# Reading a nanobody interface through its variants: a PemK/MazF family toxin

The target is a PemK/MazF family toxin from a type II toxin-antitoxin system of Bacillaceae.

Target sequence: MKNKRGEIWYLEINGKRRPVVIISNDNMVVELDRLVATVTSQKARNEFDVVLEDWEKAGLTKPSVVRCSKINTVHYKELLYKIGKLQEQDLERVIKTIRSYF

Starting nanobody, numbered sequentially rather than by an antibody scheme: QVQLQESGGGLVQAGGSLRLSCTTSGFTFRYGAISWFRQAPGEEREFVGAIDISGDDTDYADSVKGRFTISRDNAKNTFYLQMNSLKTEDTAVYYCARLIILDDLDPAFVWGQGTQVTVSS

The two are predicted to dock like this:
Amino acid sequence: MKNKRGEIWYLEINGKRRPVVIISNDNMVVELDRLVATVTSQKARNEFDVVLEDWEKAGLTKPSVVRCSKINTVHYKELLYKIGKLQEQDLERVIKTIRSYF
Amino acid sequence: QVQLQESGGGLVQAGGSLRLSCTTSGFTFRYGAISWFRQAPGEEREFVGAIDISGDDTDYADSVKGRFTISRDNAKNTFYLQMNSLKTEDTAVYYCARLIILDDLDPAFVWGQGTQVTVSS
Repeated sequence: MKNKRGEIWYLEINGKRRPVVIISNDNMVVELDRLVATVTSQKARNEFDVVLEDWEKAGLTKPSVVRCSKINTVHYKELLYKIGKLQEQDLERVIKTIRSYF
Repeated sequence: QVQLQESGGGLVQAGGSLRLSCTTSGFTFRYGAISWFRQAPGEEREFVGAIDISGDDTDYADSVKGRFTISRDNAKNTFYLQMNSLKTEDTAVYYCARLIILDDLDPAFVWGQGTQVTVSS
């Protein structure tokens, strides 16, 4: 069960590497793609950015934000290394914010 | 500041077992994932496996799955790599590593110094 929802991974696309959080549903175990949202140490810019409360317990080394409007589909092989996992409260806030985007 | 130190390497016969240790300091041991990599002469570093510090999830490269096990001891701030059924192709320098995020677009691994494992036939 690799690349589960809420996990934070080190992504590489086109030679760029950045942290992302997996937001796609785990029920599609044969699915090769994952939906991810960008994780950044920069400040929240609008209501679709979620400031993580438990960033340290999530395995991040700096106060961090999930940019819920910066969603990408990635192939699972592009997820190189696991950084950590969002705590339940922060994941719920991220998913709720993503849902409100639609 | 995160510091990592590997130990437990050595010479072992094929089919044998060896346990490596990775002692961590600086940040709280309880957060983030710890990874094991290896590097044979003339090759790039290869992912071996990882353990999720916040949960019980482990992940392994296909080449070692079923033979290697990663575990942790919170009281000692130590991670272990148990290597069983060793093969000559497992000969490498083994590293533990932690991924950190320096800036938004610049994640980096913190590496230990490495410990040599040599598997003889």

Every structure and every effect on binding described here is computed, not measured.

## Tyr31Gly + Leu105Gly

The binder's Tyr31, in CDR1, rests against target Glu56 and Lys57, while its Leu105, in CDR3, touches target Arg18. What happens if both become glycine?

The variant comes out behind in the prediction, so the starting design remains the running best. No reliable pose emerges. Lost packing or looser loops could be responsible, but the effects of the two replacements cannot be separated.

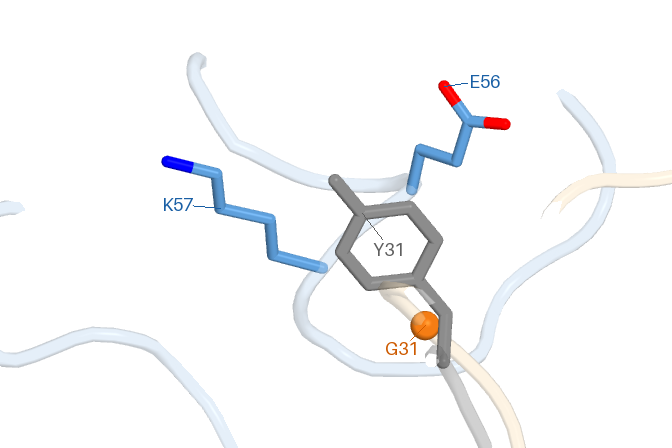
Tyr31Gly is shown with the old side chain in gray, the new residue in orange, and target Glu56 and Lys57 in blue. Dashes in these pictures mark polar contacts in a single prediction; the text counts only contacts that most of the models share.

## Asp52Glu

In the binder's CDR2, Asp52 lies against target Lys82 and forms a salt bridge with it. Does it matter if the same charge sits on a longer side chain?

The replacement is predicted to be beneficial and joins the running best. Glu52 loses the salt bridge but contacts both Lys82 and Gly84 of the target, which suggests that the extra reach gives a better fit.

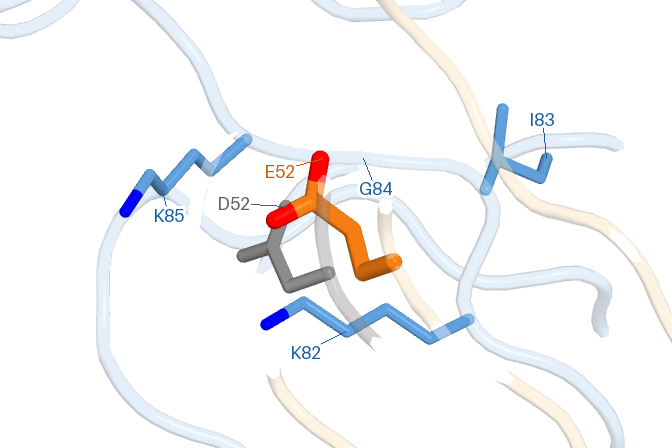
Asp52Glu appears beside target Lys82, Ile83, Gly84 and Lys85.

## Gly32Asp

Gly32, in CDR1, only grazes target Gly59 and Ile83. How does an aspartate fare there?

It is predicted to destabilize the complex greatly and is dropped. The variant has no dependable pose, but the site may lack room for a side chain, or the loop may need glycine's backbone freedom.

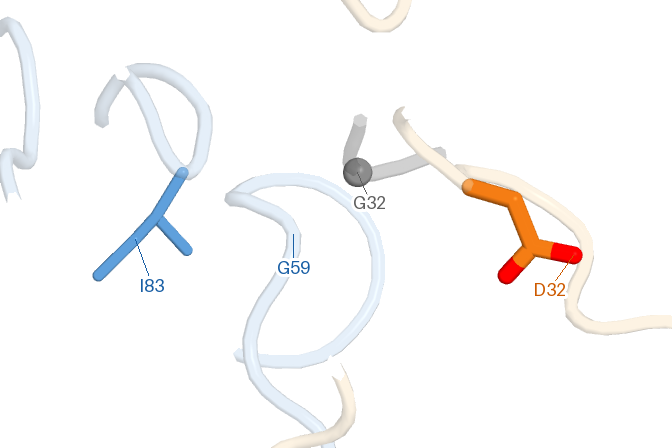
Gly32Asp is laid onto the earlier design's pose, near target Gly59 and Ile83.

## Asp57Phe

Asp57, in CDR2, makes a salt bridge with target Lys82 but also sits near the like charge of target Glu7. What comes of trading both for an aromatic ring?

This variant is expected to be a much weaker binder, and Asp57 stays. Its placement on the target is uncertain. The attraction to the lysine is plausibly worth more than relief from the nearby repulsion.

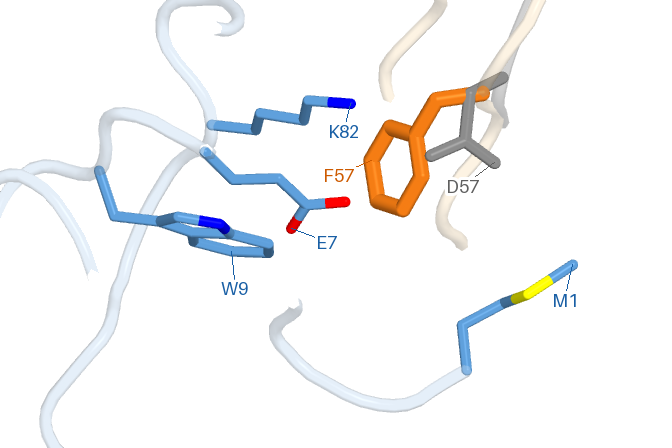
Asp57Phe is drawn with target Met1, Glu7, Trp9 and Lys82.

## Asp59Phe

In the running best, CDR2's Asp59 makes only glancing contact with target Trp9. What does phenylalanine do at this position?

It comes out far ahead in the prediction and is carried forward. Phe59 nestles against target Trp9, Tyr81 and Lys82. The binder's Ala33, Ser35 and Ala50 now meet target Tyr81, while its Phe37 loses that contact. Binder Asp57 is no longer close to target Glu7, and binder Ile101 gives up a backbone hydrogen bond to target Thr61. The ring probably suits this aromatic patch better than a carboxylate, which is costly to bury.

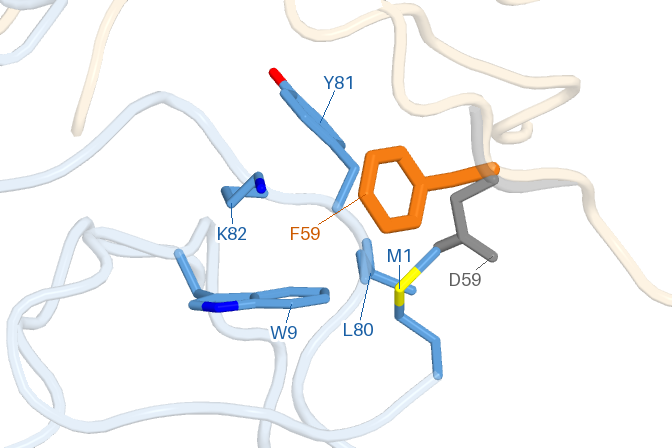
Asp59Phe is shown near target Trp9, Tyr81 and Lys82, with the old binder laid onto the new pose.

## Leu102Gly + Phe109Arg

Within CDR3, Leu102 makes a backbone hydrogen bond to target Ser41, and Phe109 leans on target Tyr10. What if they become glycine and arginine, respectively?

The pair is predicted to be strongly deleterious, and neither is kept. No trustworthy pose is available. Glycine might loosen the loop, and arginine might spoil an aromatic contact, but either could account for the loss.

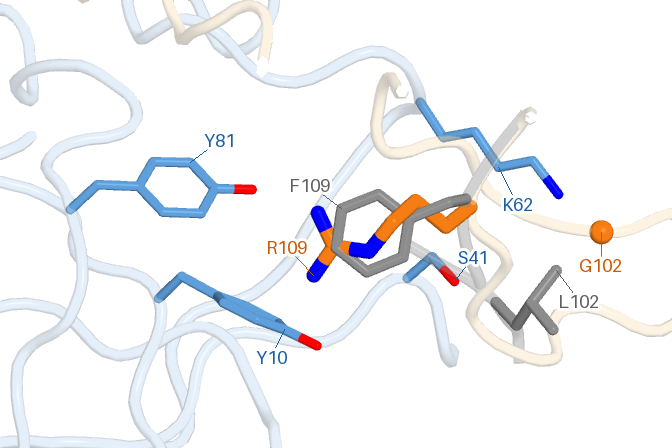
Leu102Gly + Phe109Arg is laid onto the earlier design's pose, with target Tyr10, Ser41, Lys62 and Tyr81.

## Pro107Leu

Pro107, in CDR3, sits against target Arg17 and Arg18. How does the larger, more flexible leucine compare?

The prediction puts it behind, so proline remains. Leu107 keeps both neighbors and also reaches target Tyr10 and Pro19, so the contacts do not explain the result. Proline's ring may help hold the loop in shape.

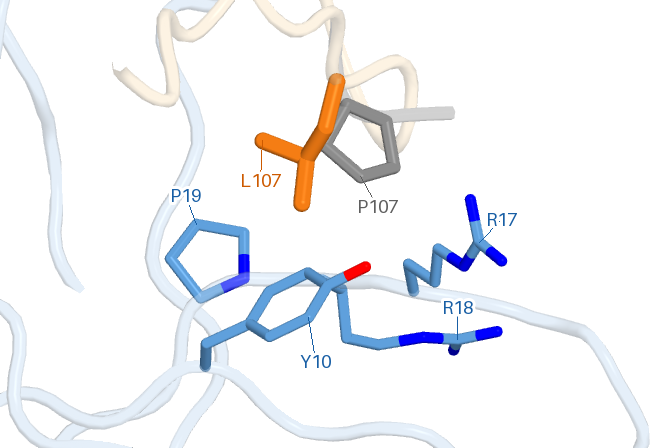
Pro107Leu is seen among target Tyr10, Arg17, Arg18 and Pro19.

## Ile101Met + Leu105Gly

CDR3's Ile101 touches target Pro19, Thr40, Ser41 and Leu60, with a backbone hydrogen bond to that serine. Binder Leu105 now has no consistent partner. What follows from methionine at 101 and glycine at 105?

Together they are predicted to stabilize the complex, and the variant becomes the running best. Met101 contacts target Pro19, Thr40, Ser41 and Lys62, and its backbone bonds to target Thr61. The Gly105 backbone hydrogen-bonds to target Arg18, Thr40 and Ser41.

Nearby, binder Asp103 and Asp106 gain salt bridges with target Lys62 and Arg18, respectively, and binder Asp104 gains a backbone bond to target Gln42, although the binder's Arg98 and Pro107 lose some packing. An unbranched side chain and a pliable glycine may let the loop settle closer, but neither can be credited alone.

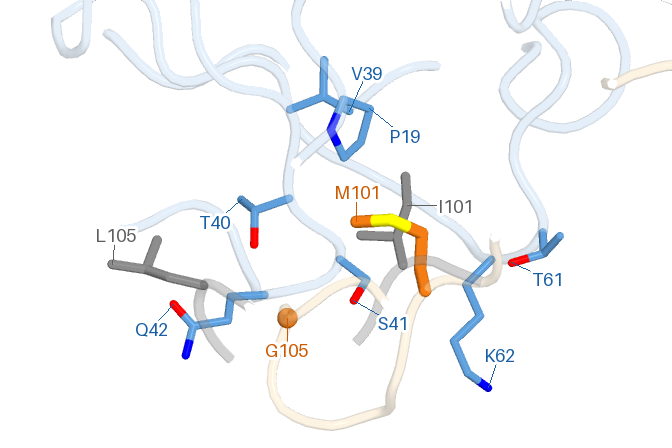
Ile101Met + Leu105Gly is pictured with target residues including Pro19, Thr40, Ser41, Thr61 and Lys62.

## Ile100Val

Ile100, in CDR3, rests on target Thr61. Does trimming it to valine make a difference?

The change is predicted to be neutral, and the running best stands. Val100 touches the same threonine, so the missing carbon apparently contributes little.

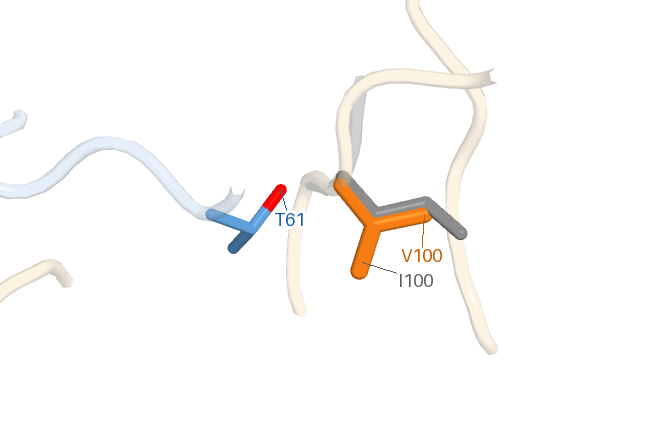
Ile100Val is shown next to target Thr61.

## Leu99Asp

Leu99, in CDR3, lies against target Tyr10. What is the effect of putting a charged aspartate in its place?

The two designs come out about level in the prediction, and leucine is retained. Asp99 contacts target Tyr10, Tyr81 and Ile83 and hydrogen-bonds to Tyr81. The binder's Pro107 and Phe109 gain packing, while its Gly105 loses the bond to target Thr40. The gains may just offset that loss and the cost of stripping water from a charge.

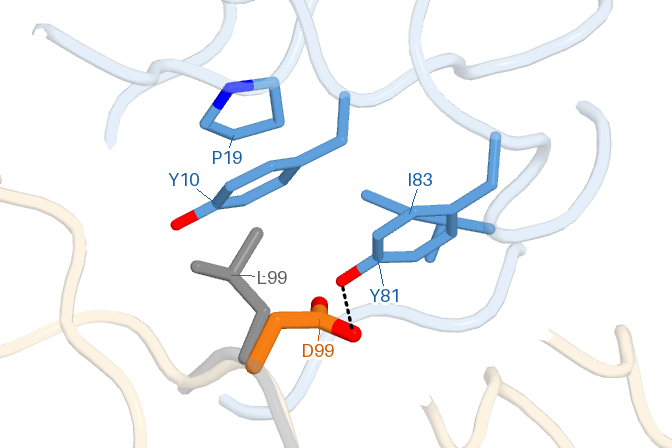
Leu99Asp appears with target Tyr10, Pro19, Tyr81 and Ile83.

## Gly32Thr

Binder Gly32 still just brushes target Gly59 and Ile83. How does the position respond to an uncharged threonine?

A much weaker binder is expected, so glycine stays. Thr32 finds no lasting contact. Binder Ala33 shifts from target Tyr81 to Ile83, and binder Glu52 loses target Gly84, although binder Ile53 gains contacts. Since aspartate also falls far behind, bulk or backbone geometry is a likelier cause than charge.

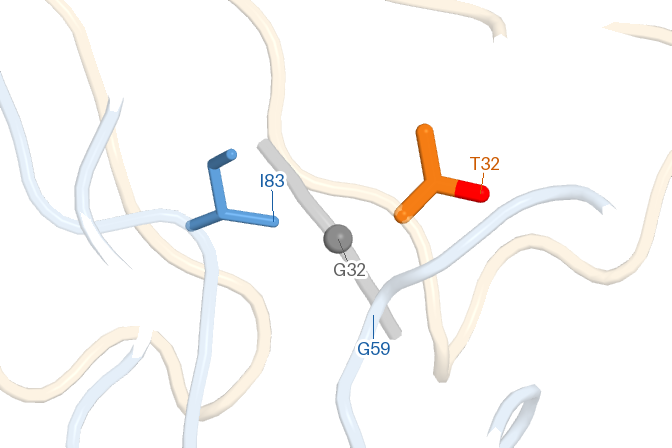
Gly32Thr is drawn near target Gly59 and Ile83.

## Asp103Glu

Asp103, in CDR3, forms a salt bridge with target Lys62. What does lengthening this acid do?

Predicted binding is essentially unchanged, and the replacement is not adopted. Glu103 makes the same bridge, perhaps because the flexible lysine can accommodate either length.

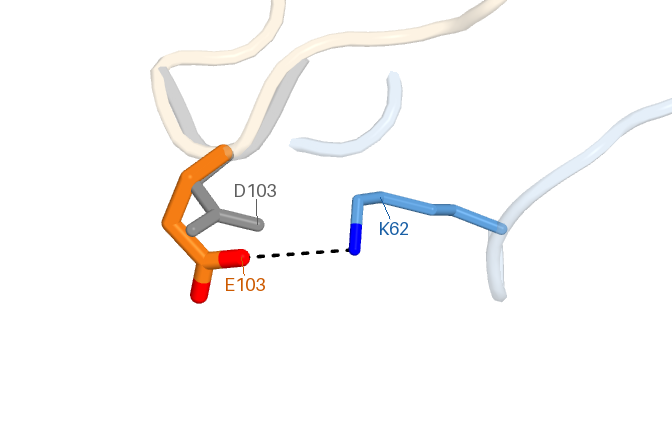
Asp103Glu is seen beside target Lys62.

## Ser35Thr

Ser35, in CDR1, touches target Tyr81. Does threonine's added methyl group matter?

It is predicted to be neutral, leaving serine in the running best. Thr35 meets the same tyrosine, so the methyl seems to fit without adding anything useful.

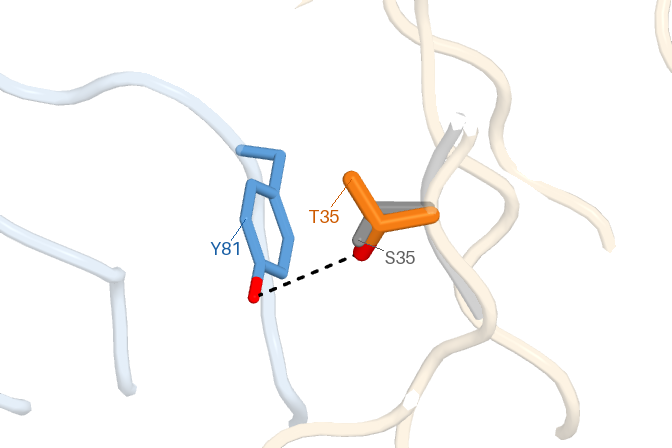
Ser35Thr is pictured with target Tyr81.

## Met101Ser + Gly105Glu

Binder Met101 lies across target Pro19, Thr40, Ser41 and Lys62, while the backbone of binder Gly105 bonds to target Arg18, Thr40 and Ser41. What if the first shrinks to serine and the second grows to glutamate?

The combination is predicted to destabilize the complex and is set aside. Ser101 only skims target Ser41 and Lys62, and Glu105 has no stable partner. The binder's Leu102 and Asp104 find new hydrogen bonds, but its Asp103 loses the salt bridge. The loop probably fits less snugly, through either replacement or both.

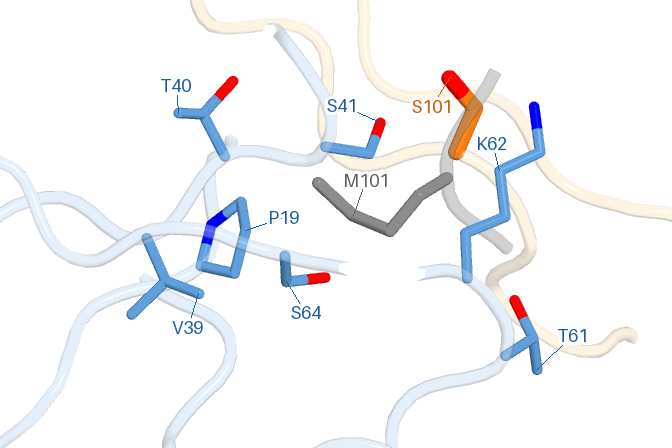
Met101Ser is shown with target residues including Pro19, Thr40, Ser41 and Lys62.

## Leu99Pro

Binder Leu99 contacts target Tyr10 from near the base of CDR3. How does proline do there?

It comes out behind in the prediction and is not kept. Pro99 touches target Tyr10 and Tyr81, but binder Gly105 loses its bond to target Thr40, and binder Asp106 its bridge to target Arg18. Because aspartate is tolerated here, the likely problem is proline's constraint on the backbone.

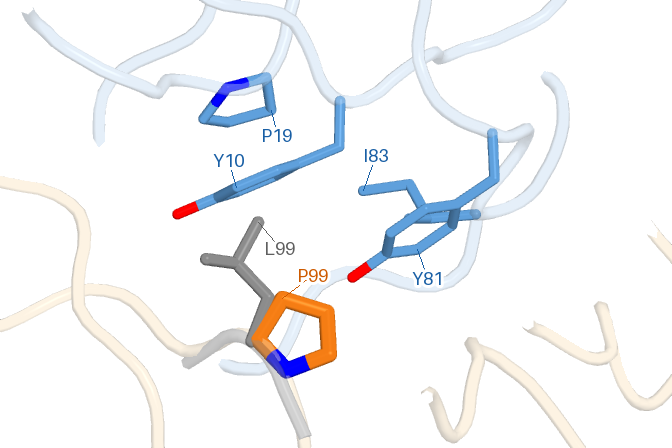
Leu99Pro appears among target Tyr10, Pro19, Tyr81 and Ile83.

## Ala33Val

Ala33, in CDR1, sits against target Tyr81. What happens when it grows to valine?

The replacement is predicted to be highly deleterious, so alanine remains. Val33 contacts target Lys82 and Ile83 instead. Despite some gains elsewhere, the binder's Ser35 and Ala50 lose target Tyr81, and its Phe47 loses target Leu80. The branched side chain may disturb the close fit around that tyrosine.

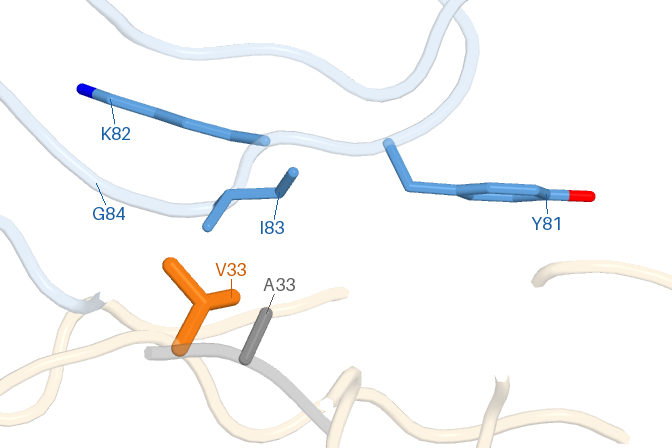
Ala33Val is drawn with target Tyr81, Lys82, Ile83 and Gly84.

## Glu52Arg

In the running best, CDR2's Glu52 lies along target Lys82, Ile83 and Gly84. What comes of a longer, positively charged arginine?

The variant is expected to be a weaker binder, and glutamate stays. Arg52 touches only target Lys82, bringing like charges together. Repulsion and reduced packing probably both contribute.

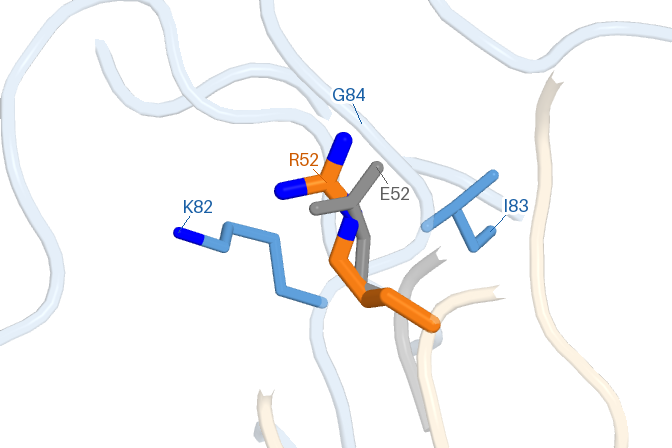
Glu52Arg is seen alongside target Lys82, Ile83 and Gly84.

## Met101Glu

Binder Met101 contacts target Pro19, Thr40, Ser41 and the positively charged Lys62. How does glutamate, similar in length, compare?

It falls behind in the prediction, and methionine is retained. Glu101 hydrogen-bonds to target Ser41 and Gln42 and forms a salt bridge with target Lys62, but binder Asp103 loses its own bridge to that lysine. The variant may merely swap one ion pair for another while giving up methionine's nonpolar packing.

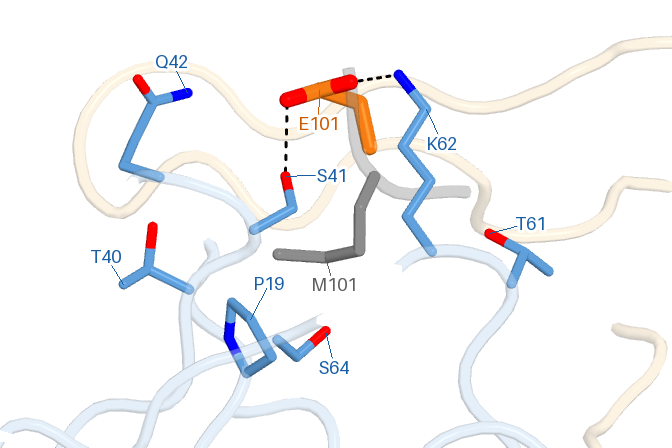
Met101Glu is pictured with target residues including Pro19, Ser41, Gln42 and Lys62.

## Ile100His

Binder Ile100 leans on target Thr61. What changes if histidine's polar ring takes its place?

The effect is predicted to be neutral, and the running best is unchanged. His100 keeps the threonine contact, though binder Gly105 loses its bond to target Ser41. Together with the valine result, this suggests a permissive position.

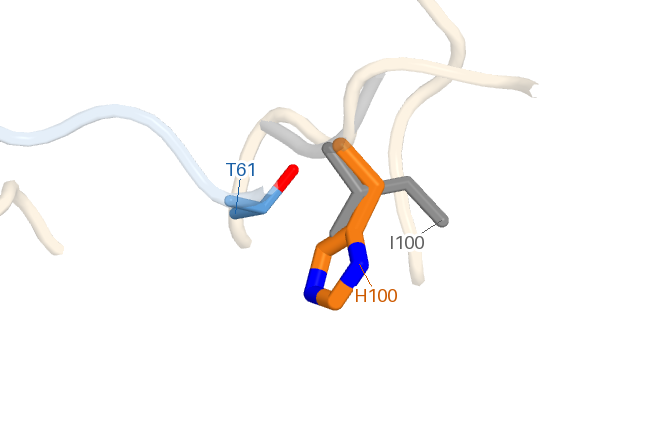
Ile100His is shown against target Thr61.

## The overall best and what this target favors

The overall best carries Asp52Glu + Asp59Phe + Ile101Met + Leu105Gly. It comes out far ahead of the starting design in the prediction, with a confidently modelled interface.

Its sequence: QVQLQESGGGLVQAGGSLRLSCTTSGFTFRYGAISWFRQAPGEEREFVGAIEISGDDTFYADSVKGRFTISRDNAKNTFYLQMNSLKTEDTAVYYCARLIMLDDGDPAFVWGQGTQVTVSS

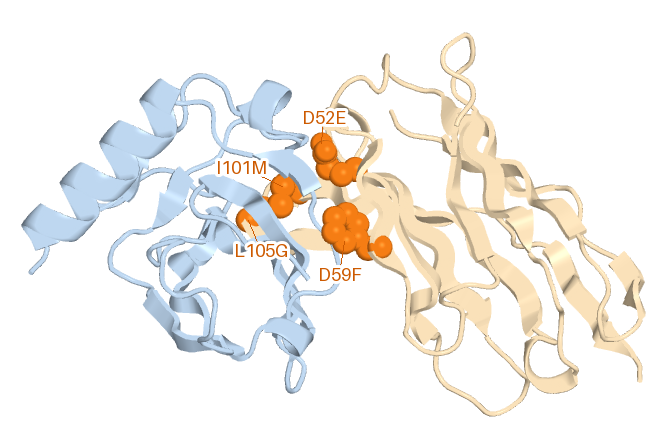
The whole final complex is shown with the target in pale blue, the binder in pale orange, and side chains that differ from the start as orange spheres.

Around target Trp9, Tyr81 and Lys82, the predictions favor an aromatic ring at binder position 59, flanked by the acids Glu52 and Asp57. They also favor keeping binder Gly32 and Ala33 small, with the binder's Ser35, Phe47 and Ala50 completing the surface that meets target Tyr81.

Along target Arg18, Pro19, Thr40 to Gln42 and Lys62, they favor a CDR3 that pairs a flexible, nonpolar Met101 with Gly105, and whose acids at 103 and 106 meet the target's positive charges. Binder Pro107 is best retained, while positions 35, 99, 100 and 103 allow some variation.

In the binder, the predictions disfavor added bulk at 32 or 33, a positive charge at 52, an aromatic in place of the acid at 57, proline at 99 and glutamate at 101. They also count against the pairs Tyr31Gly + Leu105Gly, Leu102Gly + Phe109Arg and Met101Ser + Gly105Glu.